The binder covers a largely helical surface of an Rrf2 family transcriptional regulator from Flammeovirgaceae, where side chains from near both ends of the target chain lie together in a patchwork of oily and polar groups. The binder is a 64-residue minibinder with four helices.

Target sequence: MKSSKFIVATHLMTILALNQGKKVTSAEIAWSINTNPVLVRKLISLLKKRNLVVSEVGADGGNKLAKKAFEITLLDIYNAIESGAVFQKPYGKINIECVIARNIMPVLDHHFNKAQLAMLGELSKTSLQTVSLEIIQSEKLKMR

Starting binder: NLAKEDFEAFADALEEAGSPEAADEIIEKFAEKFGVFFFFFLSKIEKGNVSEEDEKKLEASLSV

Here is the predicted structure of the unmutated complex.
């Protein structure tokens, strides 16, 4: 996987979803994920900009969800963390004397756009609550 | 102090929740009772061995 930011942000959001009513510090989050607290704070900043997390500073500070976990989708988290198109367009000059070269991107654009919309569509179908509940059930099955 | 039975009851309640709102309430009540430390020691909860020392280690690591 080329970028782990989406997975780390989803892990962060799941911690908040399973600790509703309580504020969770960046240190607690970093400990659970086993990552750098600086990265956790950067991801929290991105999530706050999209109104997914609220934070309070100081001794009684911490982080919590800005909305109900069932109102947040994986697409919401994806849009807060990831930028740009899934498929990178080539750069450089097109060889217009080659039939393939001058036609390949217009032909592929349709297929790439469909693939991207399908991926985003699937992410929009899964709530943060669903992910959280599935994690709990997965652990329950392991305890058997 | 959280036991394996507490986690199992939580998971059962969530599986039987009839709405997203009901599941949300179950999560809130569980987190109020057991706090954030619950999810930091799940493997030891599975074995019934979360100790006072383990809780103190977590608190010490987070107090910095």
């Amino acid at each position: 996987m080329k970028s782990s930011k989406f997975i780390v942000a989803t892990h962060l959001m799941t911690i908040l979803a399973l600790n509703q009513g309580k504020k969770v510090t960046s240190a607690e989050i970093a400990w659970s994920i086993n990552t750098n607290p600086v990265l956790v704070r950067k991801l929290i900043s991105l999530l706050k900009k999209r109104n997914l997390v609220v934070s309070e500073v100081g001794a009684d500070g911490g982080n919590k969800l800005a909305k109900k976990a069932f109102e947040i989708t994986l697409l919401d988290i994806y849009n807060a963390i990831e930028s740009g198109a899934v498929f990178q367009k080539p750069y450089g000059k097109i060889n217009i004397e080659c039939v393939i070269a001058r036609n390949i991107m217009p032909v592929l654009d349709h297929h790439f756009n469909k693939a991207q919309l399908a991926m985003l569509g699937e992410l929009s179908k899964t709530s943060l609550q669903t992910v959280s509940l599935e994690i709990i059930q997965s652990e329950k099955l392991k305890m058997r | 102090n959280l036991a394996k039975e507490d986690f199992e009851a939580f998971a059962d309640a969530l599986e039987e929740a009839g709405s997203p709102e009901a599941a949300d309430e179950i999560i809130e009540k569980f987190a109020e009772k057991f706090g954030v430390f619950f999810f930091f020691f799940l493997s030891k909860i599975e074995k019934g061995n979360v100790s006072e020392e383990d809780e103190k280690k977590l608190e010490a690591s987070l107090s910095v």

Structures and binding outcomes alike are computed rather than measured, and reflect how a structure prediction model judges each variant's interface. Every change is to the binder, and each variant is compared with the working design, the best one so far.

Q: Is p.Phe39Trp predicted to be a gain-of-affinity substitution?

A: No, predicted affinity is about the same. Phe39, in helix 3, rests against the target's Leu18 and Ile136. Tryptophan keeps that packing and, with a ring that can donate a hydrogen bond, adds bonds to the Leu18 backbone and to neighbouring Asn19. The extra contacts bring no clear advantage, so the starting binder remains the working design.

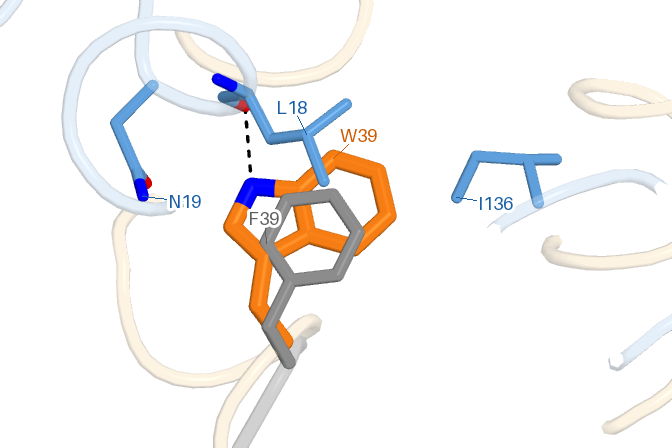
p.Phe39Trp beside target Leu18, Asn19 and Ile136, with the old side chain gray, the new one orange and target residues blue. These views use one predicted model apiece and draw its polar contacts as dashes; the discussion ignores those that don't recur across predictions.

Q: What is the verdict on p.Asp12Asn, p.Asp24Val, p.Ala31Leu and p.Leu42Phe: a help, a hindrance or neither?

A: A predicted hindrance. Asparagine removes the charge that Asp12 uses in a salt bridge with target Lys140. Asp24 and Ala31 lie against the target's Phe70 and Asn19, respectively, while Leu42 only grazes its Glu139. The variant cannot be placed reliably, so its new contacts are unknown, and it is dropped.

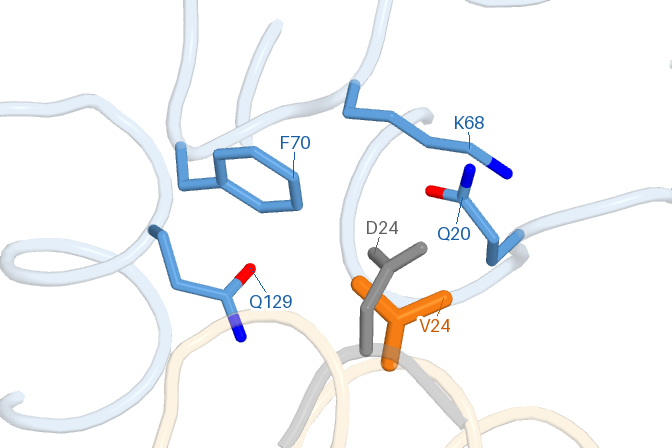
p.Asp24Val with target Gln20, Lys68, Phe70 and Gln129.

Q: Any predicted binding benefit from p.Phe7Val, p.Ala11Asp, p.Ala23Leu and p.Leu62His?

A: None, the set is a liability. Phe7, in helix 1, spreads across target Ile136, Glu139, Lys140 and Met143, a span valine is probably too short to cover. Ala11 and Ala23, both close to the target, grow larger, and Leu62 becomes polar. No dependable arrangement emerges to show which change matters.

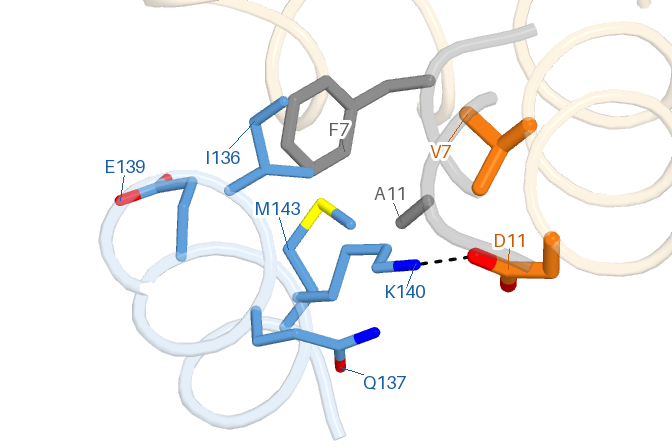
p.Phe7Val and p.Ala11Asp with target Ile136, Gln137, Glu139, Lys140 and Met143.

Q: Does p.Leu62His alone cost anything in predicted binding?

A: No cost, modelled binding holds. Leu62, in helix 4, touches target Ala27 and Glu28, whereas histidine finds no lasting partner. The binder's Leu58 also leaves target Trp31 as Phe37 moves onto it. Helix 4's contacts thus look dispensable, and the previous setback probably involves the other changes. The working design keeps leucine.

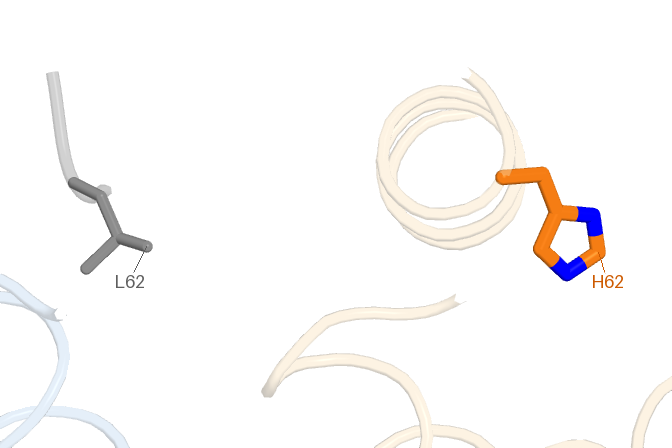
p.Leu62His, with the old binder laid onto the new pose and no target residue near enough to draw.

Q: Are p.Glu21Asp, p.Ala31Gln, p.Phe40Tyr and p.Leu58Thr together expected to enhance or reduce affinity?

A: They are expected to reduce it. Glu21, which leans on target Phe70, is shortened, and Ala31 is enlarged beside target Asn19. Phe40 and Leu58 both meet the target's Trp31, and both become more polar. Any of these could disturb the fit, but the model leaves the binder's position uncertain.

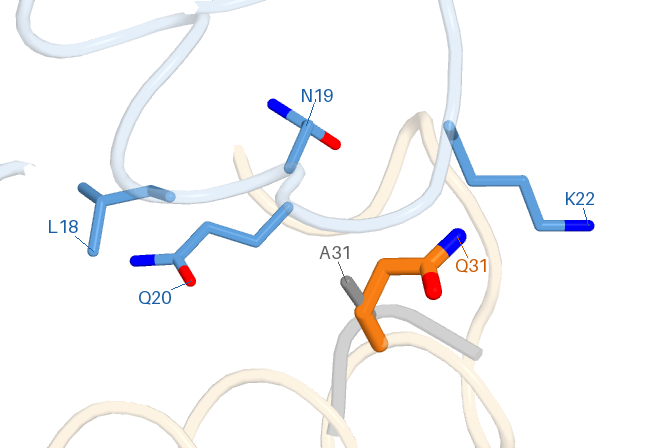
p.Ala31Gln with target Leu18, Asn19, Gln20 and Lys22.

Q: Does p.Phe10Ile do anything to predicted binding?

A: Yes, it weakens it, and the complex no longer forms convincingly in the model. Phe10, in helix 1, lies against target Ile136. Isoleucine is also hydrophobic, so oiliness alone is evidently insufficient. The ring's size and shape probably matter, either for covering Ile136 or for supporting the binder's own fold.

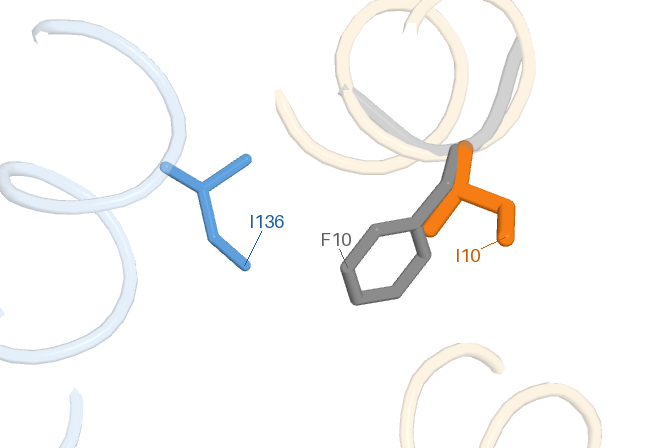
p.Phe10Ile beside target Ile136.

Q: Do p.Phe7Pro, p.Glu8Val, p.Ala31Thr and p.Phe39Leu make a gain-of-affinity variant?

A: No, they reduce predicted affinity. The rings at 7 and 39, both of which reach target Ile136, disappear, and proline may also distort helix 1. Positions 8 and 31, near target Met143 and Asn19, take branched side chains that suit helices less well. Without a trustworthy model of the complex, these remain possibilities.

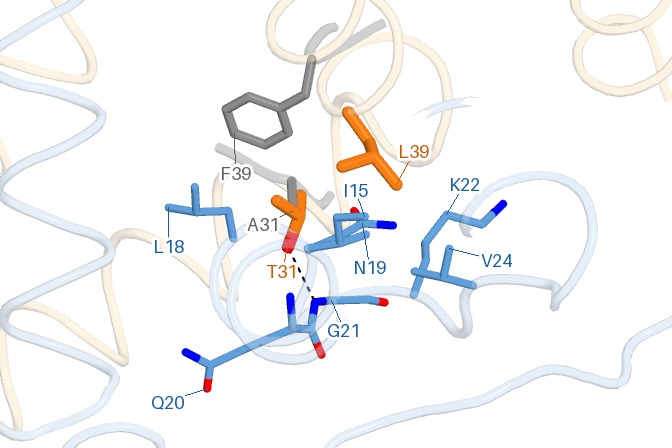
p.Ala31Thr and p.Phe39Leu with target Ile15, Leu18, Asn19, Gln20, Gly21, Lys22 and Val24.

Q: How would you judge p.Glu8Leu, p.Glu28Lys, p.Glu32Asp and p.Glu46Thr: help, hindrance or neither?

A: A predicted help. Where Glu8 only brushes target Met143, leucine settles against it and against Lys140. Threonine at 46 removes a negative charge from beside the target's Glu139. In helix 2, Lys28 keeps the old contact with target Gln20, and Asp32 just reaches target Lys22.

Better hydrophobic packing and less repulsion are plausible reasons, though no change is isolated and the binder also shifts, taking Val36 off target Asn19. All four changes enter the working design.

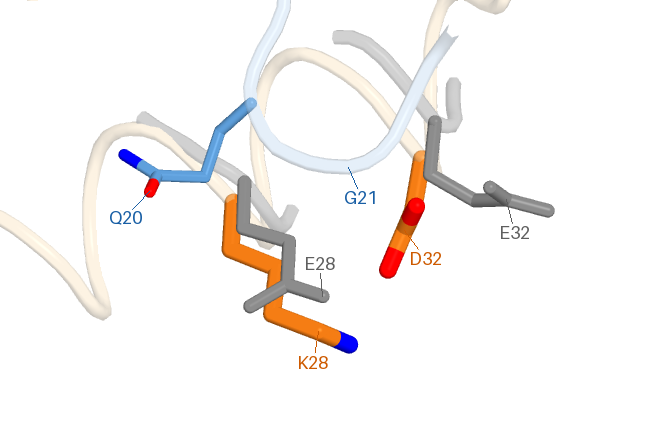
p.Glu28Lys and p.Glu32Asp near target Gln20 and Gly21.

Q: Is any binding benefit predicted from p.Phe10Thr, p.Ala23Val, p.Phe38Gly and p.Val64Gln?

A: No, they are a liability, and the binder's placement becomes doubtful. Losing Phe10's ring from target Ile136 echoes the isoleucine result. However, valine could also crowd target Gln129 and Leu133, and glycine could loosen helix 3. Val64, at the binder's tip, has no regular contact to lose.

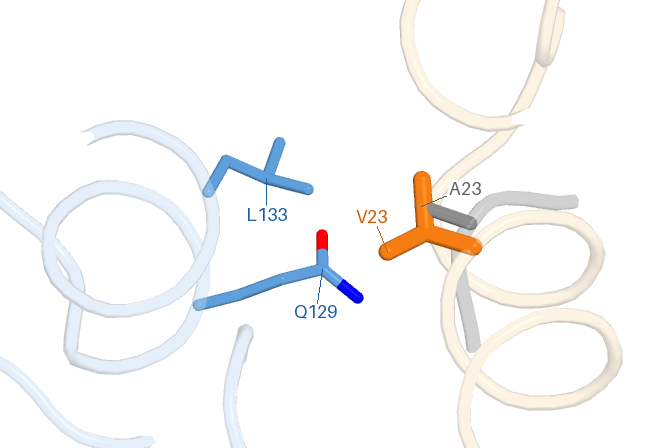
p.Ala23Val with target Gln129 and Leu133.

Q: Is there a predicted binding cost to p.Phe37Leu?

A: No, it holds about level. Neither side chain at this helix 3 position stays in touch with the target. The binder shifts, and its Leu42 replaces Ile45 against target Glu139, apparently an even trade. Phe37 stays in the working design.

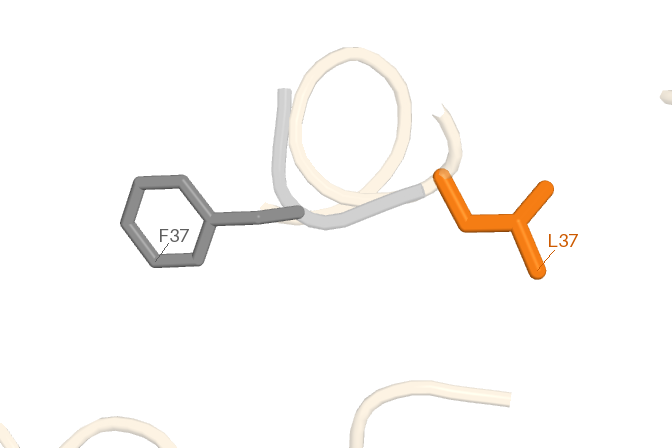
p.Phe37Leu, with the old binder laid onto the new pose and no target residue within drawing range.

Q: Should we expect p.Phe7Arg, p.Glu21His, p.Gly35Tyr and p.Phe37Leu to be affinity-enhancing or affinity-reducing?

A: They are expected to be strongly reducing, with no credible bound arrangement. Leu37 is neutral alone, which points toward the others. Arginine puts a positive charge where Phe7 meets target Ile136 and Lys140, histidine alters the contact with target Phe70, and tyrosine replaces a flexible loop glycine near target Lys22.

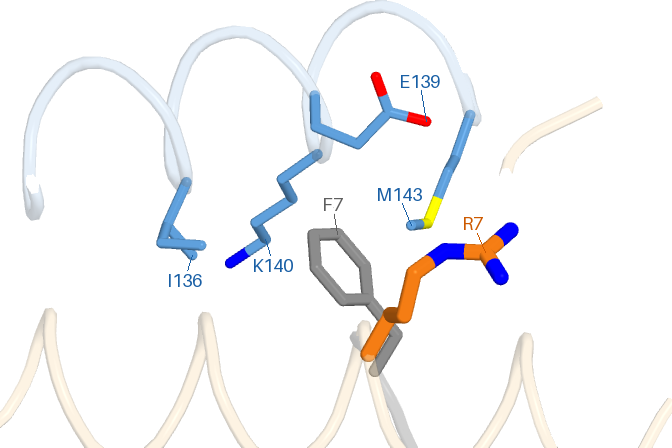
p.Phe7Arg with target Ile136, Glu139, Lys140 and Met143.

Q: Does p.Pro20Ile affect modelled binding at all?

A: Yes, it weakens it, leaving the docking uncertain. Pro20, in helix 2, sits against target Phe70 and makes a backbone hydrogen bond to target Gln129. Proline's compact ring pairs well with aromatic rings and restrains the backbone, and isoleucine may provide neither that fit nor that rigidity.

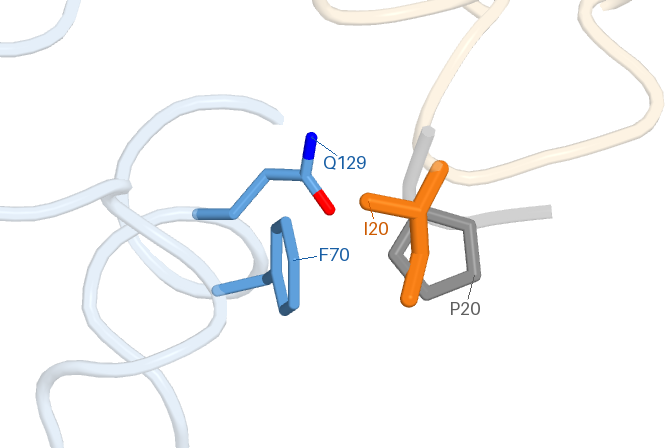
p.Pro20Ile with target Phe70 and Gln129.

Q: Is a gain of affinity predicted for p.Ala31Glu, p.Gly35Tyr, p.Phe37Ile and p.Phe41Val?

A: No, predicted affinity falls. Ala31 now skims target Leu18, Gln20 and Lys22, with Gly35 also near Lys22, so larger side chains may lack room. Phe37 and Phe41 have no persistent target partners but might support the fold. The variant's contacts are too uncertain to separate these ideas.

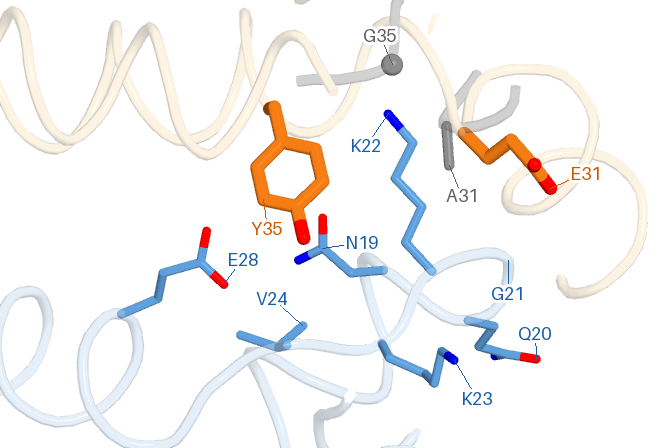
p.Ala31Glu and p.Gly35Tyr with target Asn19 through Val24 and Glu28.

Q: What is the verdict on p.Phe39Trp in the current working design: help, hindrance or neither?

A: A predicted help, and it is carried forward. In this background Phe39 merely brushes target Trp31. Tryptophan reaches target Leu18 and Ile136 and hydrogen-bonds to the Leu18 backbone. The binder shifts, bringing Val36 onto target Asn19 and Val24.

The same change is neutral in the starting binder, perhaps because phenylalanine already covers Leu18 and Ile136 there, whereas here tryptophan restores missing contacts.

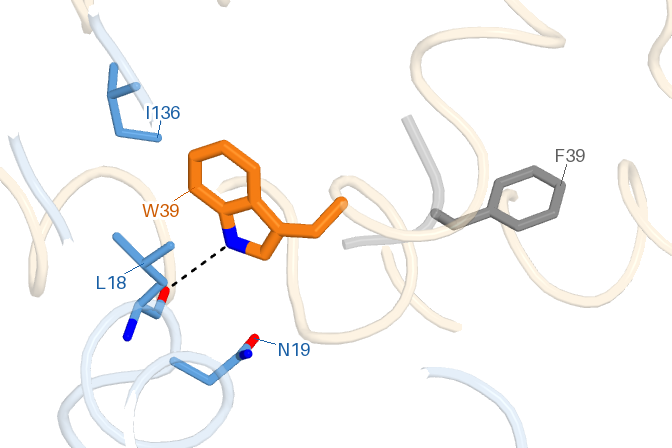
p.Phe39Trp with target Leu18, Asn19 and Ile136, the old binder laid onto the new pose.

Q: Any predicted benefit from p.Asp6Tyr, p.Val36Met, p.Phe40Lys and p.Ser61Lys?

A: Yes, a large predicted benefit. Met36 keeps valine's contacts with target Asn19 and Val24, extends to the target's Glu28 and Trp31, and adds a backbone hydrogen bond to Asn19. Lys40 lies on Trp31 as phenylalanine does, but also forms a salt bridge with target Glu28. The binder's Ser43 joins them on Trp31, while Trp39 loses its packing on Leu18.

Tyr6 and Lys61 make no sustained target contact, so the helix 3 pair is the likelier source, although neither is tested alone. All four join the working design.

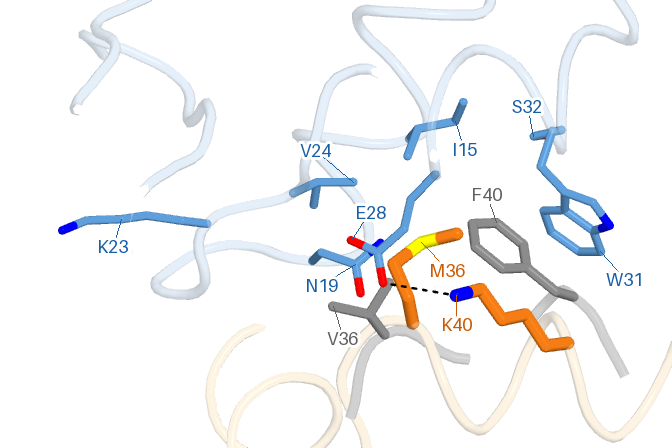
p.Val36Met and p.Phe40Lys with target Ile15, Asn19, Lys23, Val24, Glu28, Trp31 and Ser32.

Q: Do p.Phe30Met, p.Met36Pro, p.Ser43Gly and p.Val50Leu cost us any predicted binding?

A: Yes, a great deal. Of methionine's partners, Pro36 retains only target Glu28. Gly43 lets go of target Trp31, and Lys40 loses its salt bridge. Met30 scarcely reaches target Leu18, and Leu50 stays clear of the interface. Small gains elsewhere do not compensate, suggesting that the helix 3 contacts matter. Met36 and Ser43 stay.

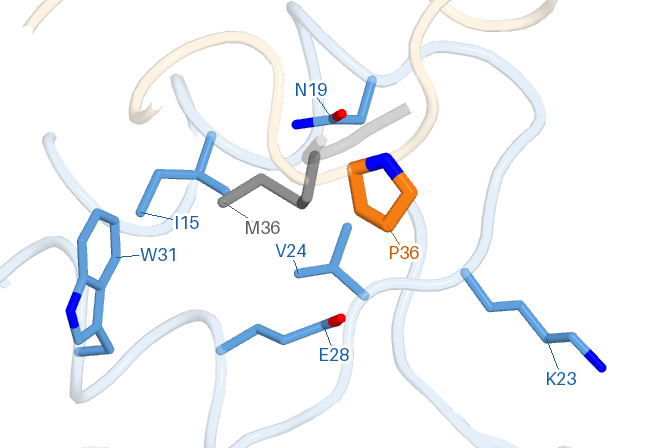
p.Met36Pro with target Ile15, Asn19, Lys23, Val24, Glu28 and Trp31.

Q: Are p.Phe7Ser, p.Glu21Asp, p.Ala31Glu and p.Lys40Ala expected to enhance or reduce affinity?

A: They are expected to reduce it sharply, and the model cannot settle on a placement. Serine lacks Phe7's broad hydrophobic face, and alanine cannot form Lys40's salt bridge. The contacts with target Phe70 and Asn19 are altered too, so the loss may have several sources.

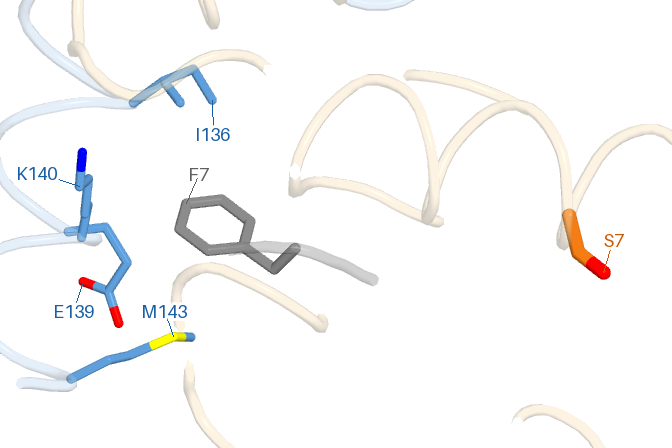
p.Phe7Ser with target Ile136, Glu139, Lys140 and Met143, the variant laid onto the earlier design's pose.

Q: Do p.Lys4Asn, p.Leu8Lys, p.Asp12Ser and p.Asp32His do anything to predicted binding?

A: Not really, the set is neutral. Asn4 and Lys8 still touch target Met143, though position 8 leaves Lys140. Ser12 trades salt bridges with target Lys140 and Arg144 for a hydrogen bond to Lys140. His32 remains marginal, and Trp39 regains its packing on target Leu18. These positions appear tolerant, at least in combination, and the working design stands.

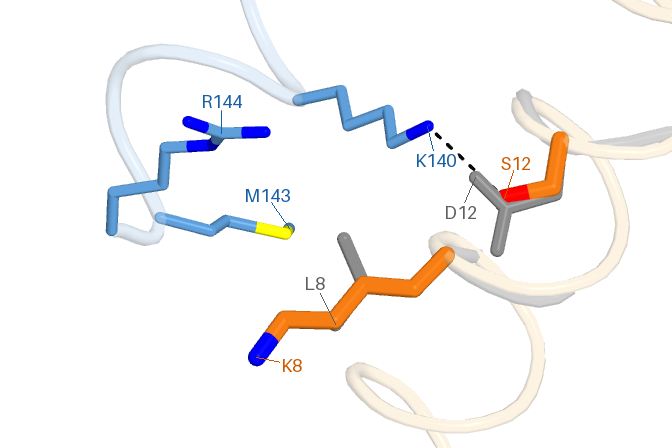
p.Leu8Lys and p.Asp12Ser with target Lys140, Met143 and Arg144.

Q: Do p.Phe7Gln, p.Glu15Asp, p.Pro20Val and p.Lys28Leu amount to a gain of affinity?

A: No, predicted affinity drops steeply, and no reliable complex is modelled. Phe7 loses its ring, and Pro20 gives way to a branched residue resembling the unfavourable isoleucine. Aspartate may fall short of Glu15's partner, target Lys140, while leucine faces the target's polar Gln20. Their separate effects are unknown.

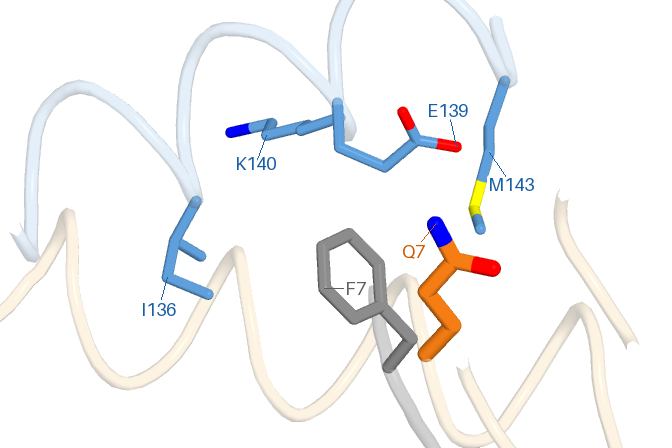
p.Phe7Gln with target Ile136, Glu139, Lys140 and Met143, the variant laid onto the earlier design's pose.

The best design overall is the one completed by p.Asp6Tyr, p.Val36Met, p.Phe40Lys and p.Ser61Lys, which also carries p.Glu8Leu, p.Glu28Lys, p.Glu32Asp, p.Glu46Thr and p.Phe39Trp. Its interface is modelled with confidence, and it is predicted to bind far better than the starting binder.

Final binder: NLAKEYFLAFADALEEAGSPEAADEIIKKFADKFGMFFWKFLSKITKGNVSEEDEKKLEAKLSV

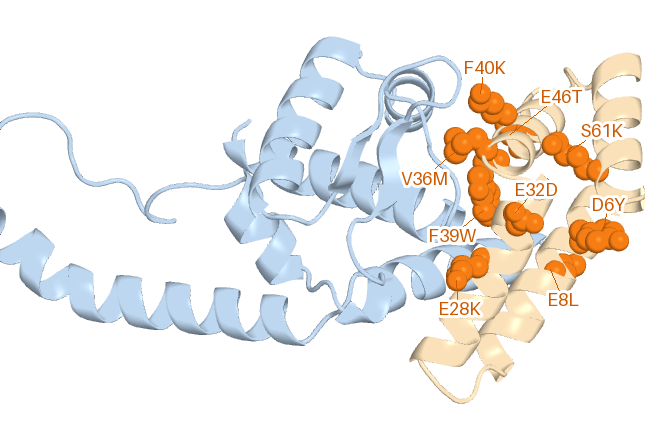
The whole final complex, with the target pale blue, the binder pale orange and side chains that differ from the start as orange spheres.

For this target, the predictions favor hydrophobic cover over its Leu133, Ile136 and Met143, supplied by the binder's Phe7, Phe10, Leu14 and Trp39. Phe10 and Trp39 have support from single changes, the latter depending on background. Every variant replacing Phe7 fares worse, though always alongside other changes. Acidic residues at binder positions 12 and 15 complement target Lys140, but the charge at 12 appears negotiable, as do the side chains at 4, 8, 32 and 62.

In helix 2, the predictions favor Pro20 against target Phe70, with Asp24 pairing with target Lys68, and a small residue at 31. In helix 3, they favor long, flexible side chains: methionine at 36 across target Asn19, Val24 and Trp31, and lysine at 40 lying on Trp31 while reaching target Glu28.

The predictions argue against shrinking Phe10 or replacing Pro20 with a branched residue. On the weaker evidence of combined changes, they also discourage removing Phe7's ring, enlarging Ala31, putting proline or glycine into helix 3, and leaving an acidic side chain at 46 beside target Glu139.